# A nanobody against a BspA family surface protein

The surface covered by the binder lies near the N-terminus of the target, a BspA family leucine-rich repeat surface protein from Mycoplasma yeatsii. It consists mostly of loops and mixes nonpolar, polar and charged side chains. All structures and binding outcomes here are computed predictions, not experimental measurements.

Target sequence: MGDKFDTSQVTTIERMFRGAESFNQNINTQEKQKADGSKYTAWDVSKVRDVSAMFQNARAFNQDISKWNVTINDTELFKNFNSGANAEFKDQKLPEKIRNSLRTNS

Starting nanobody: DVQLVESGGGVVQPGGSLRLSCVASGYTLSNSWLGWYRQAPGKEREKVAHIYFIGFTDYADSAKGRFTISRDESKNTVYLQMNSLRPEDTAAYYCRAHDYYPDRDYWGQGTLVTVSS

Here is the predicted structure of the unmutated complex.
């Protein structure tokens, strides 16, 4: 089958897990190795332009995704990222950019 | 009207295979995450598999390595390929589509799978 899920060329994932009340899979960014020995980054989200509502109402999700390199500057494009999600899915589990925005109340 | 219609169920011996299909009408599956659920007699309905917008999949432990969820947008259809079937896989299997707007679920009526000698 080759490599695991590679998001390095993905630009849109907004709402992807919205309302997915049983989803709770480790999707944190990590380095992987392909069968030919070359490396890639699993769950590389650096080209994603919109993550709004991605985990809205995702009541089971409680994984650490703090290594996601979110490069989005417009806060509308991560609005409602985890609204209504698992109460433990917050703070240090969040991508740094989103966590910092919430802390500054911007 | 939105309808999800499952097919492909039946009676099969242990170790056998079945492919379930779920065809949508009145609704385009491309804007949903999609899934298969099952309910055995006397048990609660449980997730078997989900497939999300960009093709990422999520399986229950009981299905990993044996079942494969896929979709064909041109036929407005989601599939569940079930291999290495066991008696404990006997259940009614239901298709689920979760619409992002207005955040609504659609369910099929179910297709029966019986795994027995």
């Amino acid at each position: 089958m080759g490599d695991k899920f590679d998001t390095s060329q993905v630009t849109t994932i907004e709402r992807m897990f919205r309302g997915a009340e049983s989803f709770n899979q480790n999707i944190n960014t990590q380095e992987k190795q392909k069968a030919d020995g070359s490396k890639y980054t699993a769950w590389d989200v650096s080209k994603v332009r919109d993550v709004s509502a991605m985990f809205q109402n995702a009541r089971a999700f409680n994984q650490d995704i703090s290594k996601w390199n979110v490069t989005i500057n417009d806060t509308e494009l991560f609005k409602n990222f985890n609204s209504g999600a698992n109460a433990e899915f917050k703070d240090q589990k969040l991508p740094e950019k989103i966590r910092n925005s919430l802390r500054t109340n911007s | 009207d939105v309808q999800l219609v499952e097919s492909g169920g039946g009676v099969v011996q242990p170790g056998g295979s079945l492919r379930l299909s779920c065809v949508a009408s009145g609704y385009t599956l491309s804007n949903s995450w999609l899934g298969w659920y099952r309910q055995a007699p006397g048990k609660e309905r449980e997730k078997v598999a989900h497939i999300y917008f960009i093709g990422f999949t999520d399986y229950a432990d009981s299905a990993k390595g044996r079942f494969t969820i896929s979709r064909d947008e041109s036929k407005n259809t989601v599939y569940l390929q079930m291999n290495s079937l066991r008696p404990e896989d006997t259940a009614a299997y239901y298709c689920r589509a979760h619409d992002y707007y207005p955040d609504r679920d659609y369910w099929g009526q179910g297709t029966l799978v019986t795994v027995s000698s």

Residues are numbered sequentially along each chain, not by an antibody scheme. Every edit is made to the binder, and each variant is built from and compared with the current lead. That is initially the starting nanobody, whose placement on the target is uncertain.

## 1. Position 100

The tyrosine 100 to glutamate variant is predicted to bind about as well as the current lead, which stays. An acid replaces an aromatic ring in CDR3, but neither design docks reliably, so the tie says little about this position.

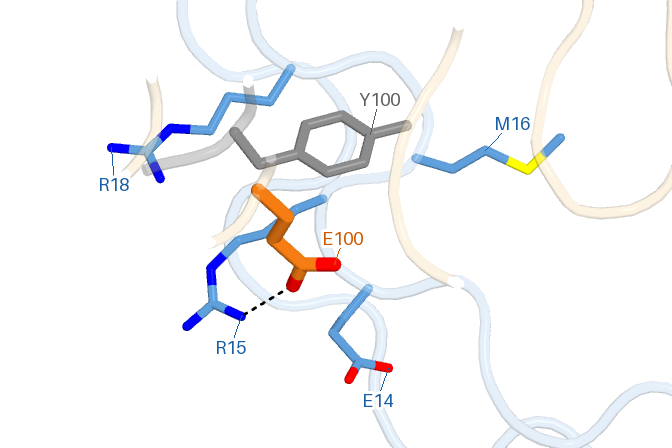
Tyrosine 100 to glutamate near target Glu14, Arg15, Met16 and Arg18, with the old side chain gray, the new one orange and target residues blue. The close-ups each come from a single predicted structure, whose polar contacts are dashed; the description keeps to bonds found in a majority of the models.

## 2. Position 52

If tyrosine 52 is changed to histidine, the binder is expected to bind worse. The new CDR2 ring is smaller and more polar, but without a dependable complex, no contact explains the decline.

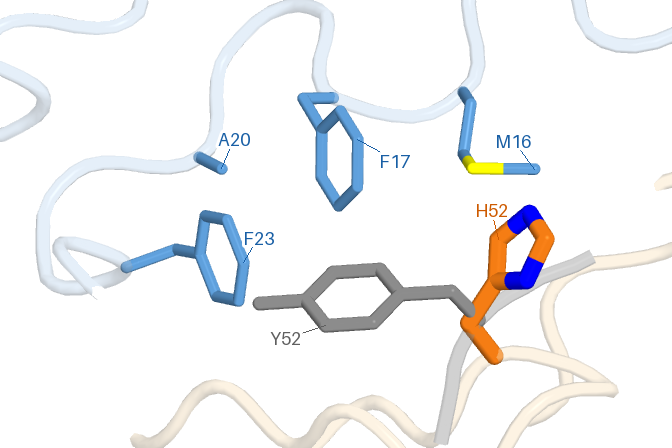
Tyrosine 52 to histidine near target Met16, Phe17, Ala20 and Phe23.

## 3. Positions 52, 56 and 101

A variant combining tyrosine 52 to asparagine, phenylalanine 56 to leucine and tyrosine 101 to asparagine is set against the current lead, and its predicted binding is inferior. Aromatic rings disappear from both CDR2 and CDR3. Docking remains uncertain, and no edit can be blamed individually.

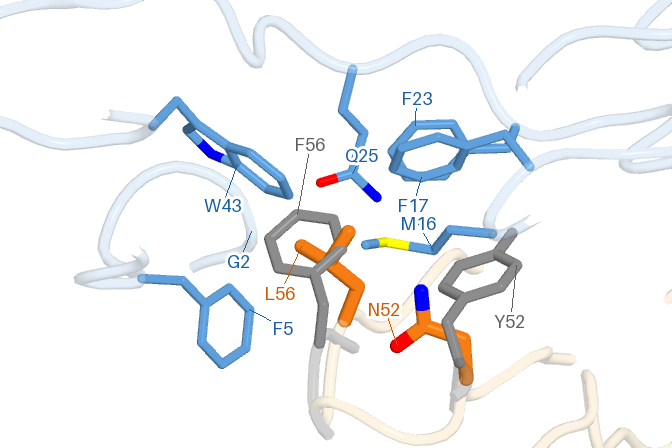
Phenylalanine 56 to leucine and tyrosine 52 to asparagine near target Phe5, Met16, Phe17 and Phe23.

## 4. Position 50

With histidine 50 changed to serine, the modelled interaction is undermined. A ring in CDR2 gives way to a small hydroxyl-bearing side chain, but neither has trustworthy contacts to suggest a cause.

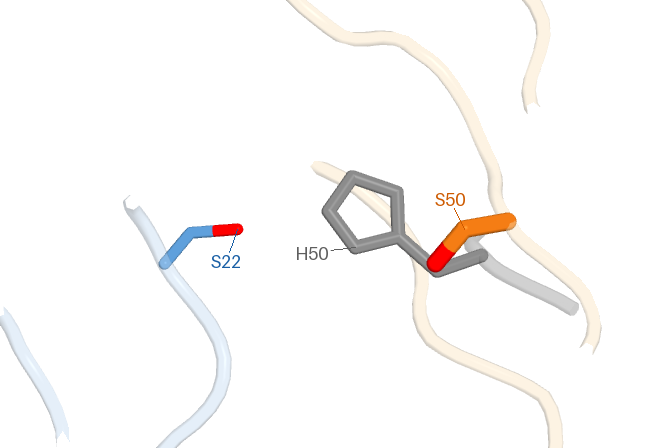
Histidine 50 to serine near target Ser22.

## 5. Positions 53, 55 and 100

As a result of phenylalanine 53 to aspartate, glycine 55 to glutamate and tyrosine 100 to asparagine, predicted affinity decreases. The loops gain negative charge and lose aromatic surface. With the binder's placement unresolved, these effects cannot be separated.

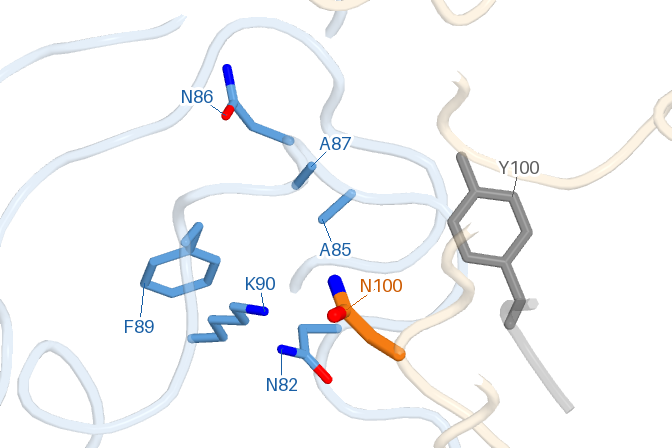
Tyrosine 100 to asparagine near target Asn82, Asn86 and Phe89, with the old binder laid onto the new pose.

## 6. Position 52

Between tyrosine 52 to methionine and the current lead, the predicted advantage goes to the lead. Neither docks convincingly. Since flexible, nonpolar methionine and polar histidine both fall short, a large, flat, hydrophobic ring may matter here.

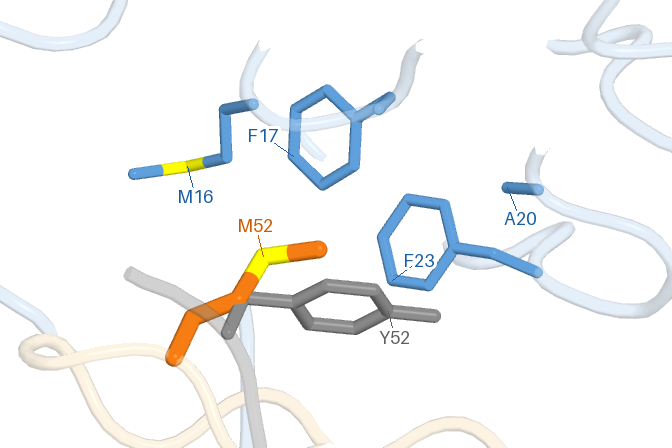
Tyrosine 52 to methionine near target Met16, Phe17, Ala20 and Phe23.

## 7. Positions 53 and 98

The variant with phenylalanine 53 to histidine and histidine 98 to phenylalanine is predicted to be a stronger binder and becomes the current lead. A well-defined complex now emerges. His53 in CDR2 rests against target Ile13 and Met16, while Phe98 in CDR3 covers target Gly19. Glycine leaves the backbone exposed, which may suit a flat ring, although the credit belongs to the pair of edits.

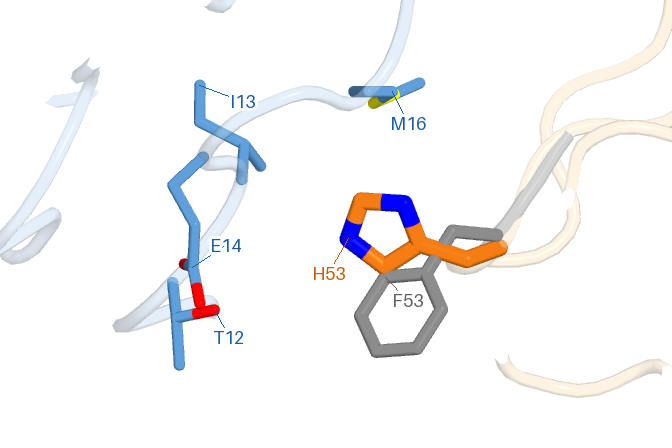
Phenylalanine 53 to histidine near target Thr12, Ile13, Glu14 and Met16.

## 8. Positions 52, 100 and 103

If tyrosine 52 to arginine, tyrosine 100 to threonine and aspartate 103 to proline are introduced, the binder is expected to bind far worse. In the lead, Tyr52 lies against target Met16, Phe17 and Phe23. Tyr100 touches target Arg15 and Met16, hydrogen bonding to the latter's backbone, and Asp103 forms a salt bridge with target Arg18.

The variant no longer docks reliably. Placing a charge on a nonpolar patch, shrinking a packed side chain and removing an ion pair could each contribute.

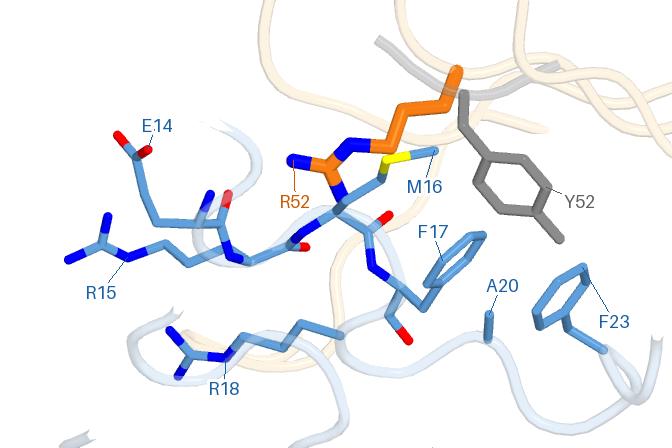
Tyrosine 52 to arginine near target Met16, Phe17 and Phe23, with the variant laid onto the earlier design's pose.

## 9. Positions 54, 56 and 96

Set against the current lead, a variant with isoleucine 54 to valine, phenylalanine 56 to asparagine and arginine 96 to lysine is far inferior in predicted binding. The lead's Ile54 contacts target Phe5 and Met16, and Phe56 nestles among these and target Phe17, Phe23 and Trp43. Arg96 in CDR3 pairs with target Glu21.

The variant's placement is uncertain. A polar amide among so many hydrophobic groups is a plausible cause, though valine's shorter reach and lysine's different geometry may also matter.

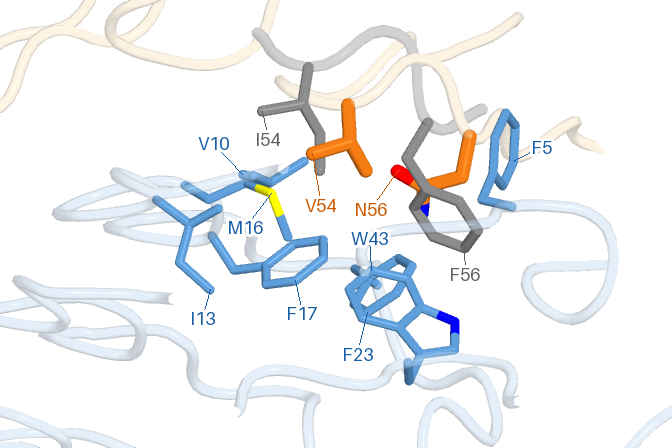
Phenylalanine 56 to asparagine and isoleucine 54 to valine near target Phe5, Met16, Phe23 and Trp43.

## 10. Position 53

Owing to histidine 53 to arginine, the modelled interaction is greatly reinforced, and this variant becomes the current lead. Histidine only leans on target Ile13 and Met16. Arginine keeps the Met16 contact and adds both a salt bridge to target Glu14 and a hydrogen bond to its backbone. The long, positively charged side chain appears well suited to a spot where nonpolar surface borders an acid.

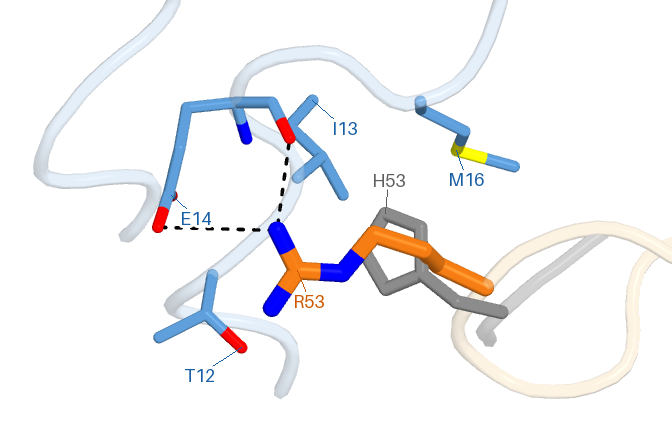
Histidine 53 to arginine near target Thr12, Ile13, Glu14 and Met16.

## 11. Positions 55 and 58

Following glycine 55 to serine and aspartate 58 to proline, predicted affinity drops sharply. In the lead, Gly55 just grazes target Phe5, while Asp58 meets target Phe23 and hydrogen bonds to Gln25. The variant has no settled position. Proline cannot reproduce aspartate's side-chain bond, and either edit might distort CDR2 by restricting its backbone.

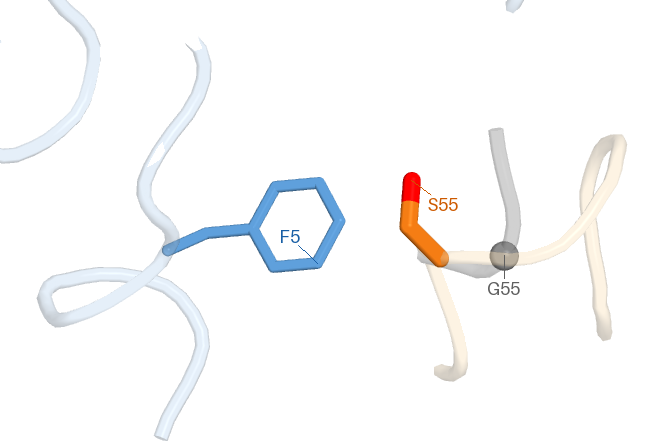
Glycine 55 to serine near target Phe5, with the variant laid onto the earlier design's pose.

## 12. Position 57

Threonine 57 to valine against the current lead is roughly a tie in predicted binding, so threonine stays. The backbone of Thr57 hydrogen bonds to target Gln25, whereas the similarly shaped valine only brushes that residue. Neither this bond nor threonine's hydroxyl seems essential.

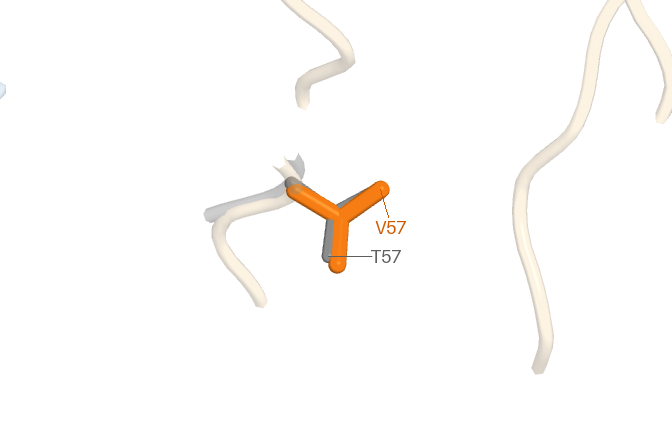
Threonine 57 to valine, with no target residue close enough to be drawn.

## 13. Positions 54 and 57

The variant with isoleucine 54 to lysine and threonine 57 to arginine is predicted to be a much weaker binder. The lead's Ile54 fits against target Phe5, Val10, Ile13 and Met16, while Thr57 bonds through its backbone to target Gln25. Docking becomes unreliable. Lysine's charge would be costly to bury in such oily surroundings, but the bulky arginine may share responsibility.

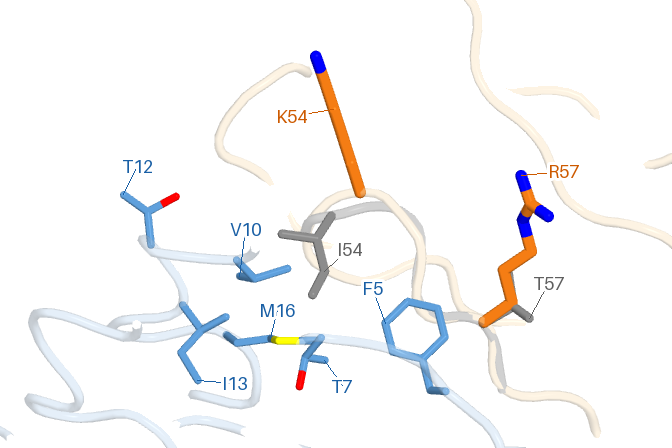
Isoleucine 54 to lysine and threonine 57 to arginine near target Phe5, Val10, Ile13 and Met16, with the variant laid onto the earlier design's pose.

## 14. Position 56

If phenylalanine 56 is changed to leucine, the binder is expected to bind better, and the edit joins the current lead. Leucine retains contact with target Gly2, Phe5, Met16, Phe17, Phe23 and Trp43 but relinquishes Gln25 and Ile27. A smaller hydrophobic group may fit this cluster more comfortably. The same edit is part of variant 3, where its companions or the different background may mask any benefit.

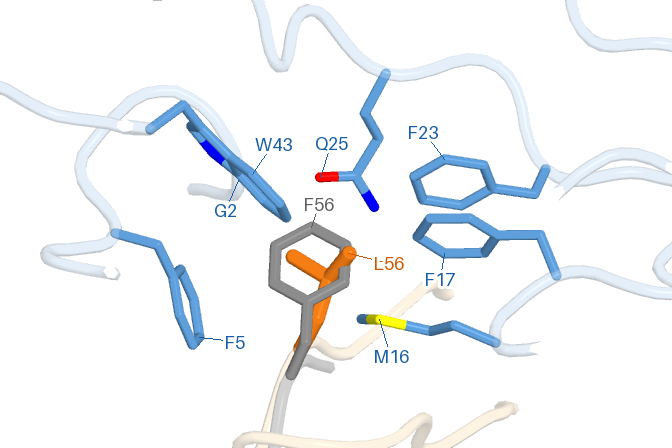
Phenylalanine 56 to leucine near target Phe5, Met16, Phe17, Phe23 and Trp43.

## 15. Positions 52, 98 and 101

When tyrosine 52 to isoleucine, phenylalanine 98 to tyrosine and tyrosine 101 to asparagine are together set against the current lead, predicted binding is far inferior. The lead's Tyr52 spans target Met16, Phe17, Ala20 and Phe23, Phe98 covers target Gly19, and Tyr101 lies along target Arg15.

The variant forms no dependable complex. The decline fits a need for a ring at 52, but the added hydroxyl at 98 or the lost ring at 101 could also account for it.

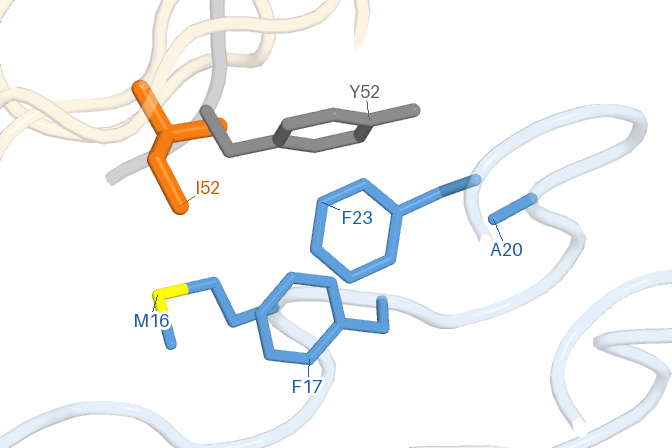
Tyrosine 52 to isoleucine near target Met16, Phe17, Ala20 and Phe23.

## 16. Positions 52, 100 and 102

With tyrosine 52 to phenylalanine, tyrosine 100 to phenylalanine and proline 102 to serine, the modelled interaction is reinforced, giving a new current lead. Phe52 keeps tyrosine's contacts with target Met16, Phe17, Ala20 and Phe23. Phe100 loses touch with target Met16 but still lies against Arg15 and hydrogen bonds through its backbone to Arg18. Neither proline nor serine at 102 steadily contacts the target.

The unedited Tyr101 gains a hydrogen bond to target Glu14 and another, through its backbone, to Arg15. Shedding hydroxyls may ease burial of the rings, and replacing proline may let CDR3 adjust, but no edit is tested alone.

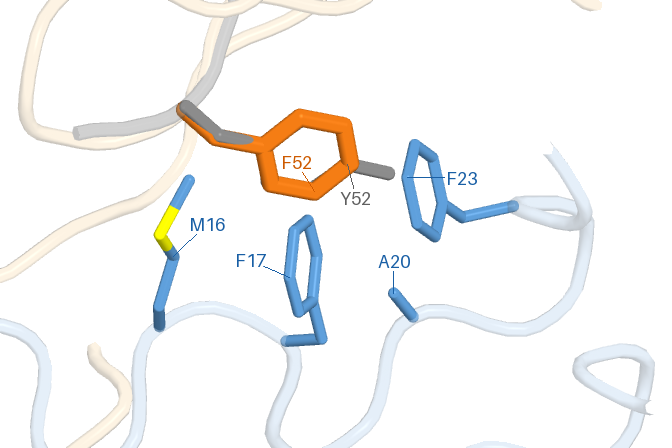
Tyrosine 52 to phenylalanine near target Met16, Phe17, Ala20 and Phe23.

## 17. Position 58

As a result of aspartate 58 to alanine, predicted affinity falls steeply, and the current lead stays. Alanine still touches target Phe23 but loses the hydrogen bond to Gln25. Elsewhere, the bond from framework Lys47 to target Ser22 disappears, as does that from Tyr101's backbone to target Arg15. Consistent with variant 11, aspartate may help position the binder as a whole.

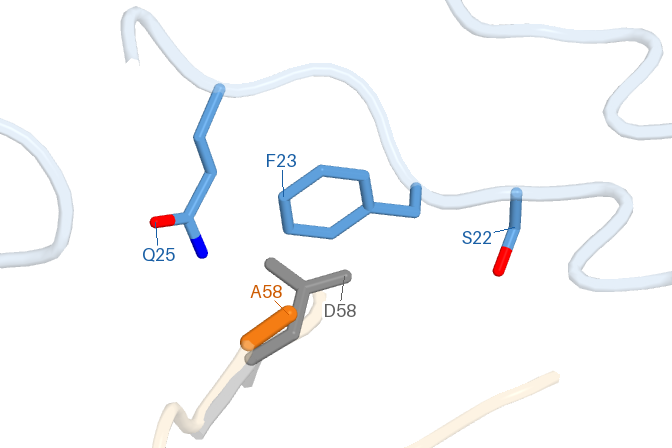
Aspartate 58 to alanine near target Ser22, Phe23 and Gln25.

## What this target wants from a binder

The best design overall is variant 16, which docks confidently and is predicted to bind far better than the starting nanobody. It carries Phe52, Arg53, Leu56, Phe98, Phe100 and Ser102.

Final nanobody: DVQLVESGGGVVQPGGSLRLSCVASGYTLSNSWLGWYRQAPGKEREKVAHIFRIGLTDYADSAKGRFTISRDESKNTVYLQMNSLRPEDTAAYYCRAFDFYSDRDYWGQGTLVTVSS

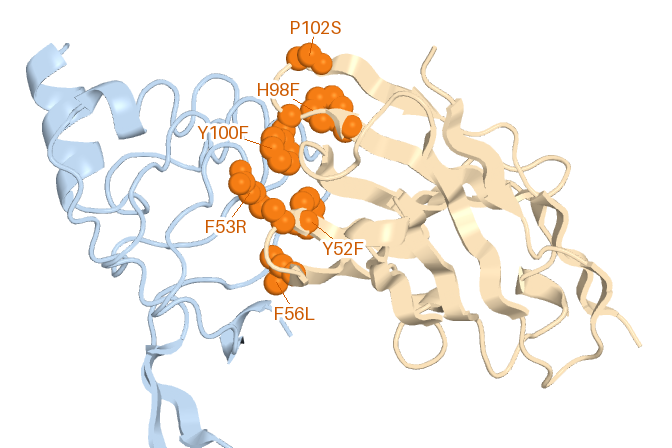
The final complex, with the target pale blue, the binder pale orange and side chains that differ from the start as orange spheres.

The predictions favor a hydrophobic CDR2 against the target patch formed by Phe5, Ile13, Met16, Phe17, Phe23 and Trp43: phenylalanine or tyrosine at 52, isoleucine at 54 and leucine at 56. Around it, they most clearly favor Arg53 for target Glu14 and Asp58 for target Gln25, while position 57 tolerates valine.

Other interface positions are not tested individually in a well-defined complex. The binder's Trp33 and Phe98 cover target Gly19, Phe100 and Tyr101 lie against target Arg15, and Arg96 and Asp103 form salt bridges with target Glu21 and Arg18, respectively.

The predictions disfavor histidine or methionine at 52 and removal of the carboxylate at 58. Charged or strongly polar side chains at 52, 54 and 56 also look best avoided, although that evidence comes mostly from combined edits.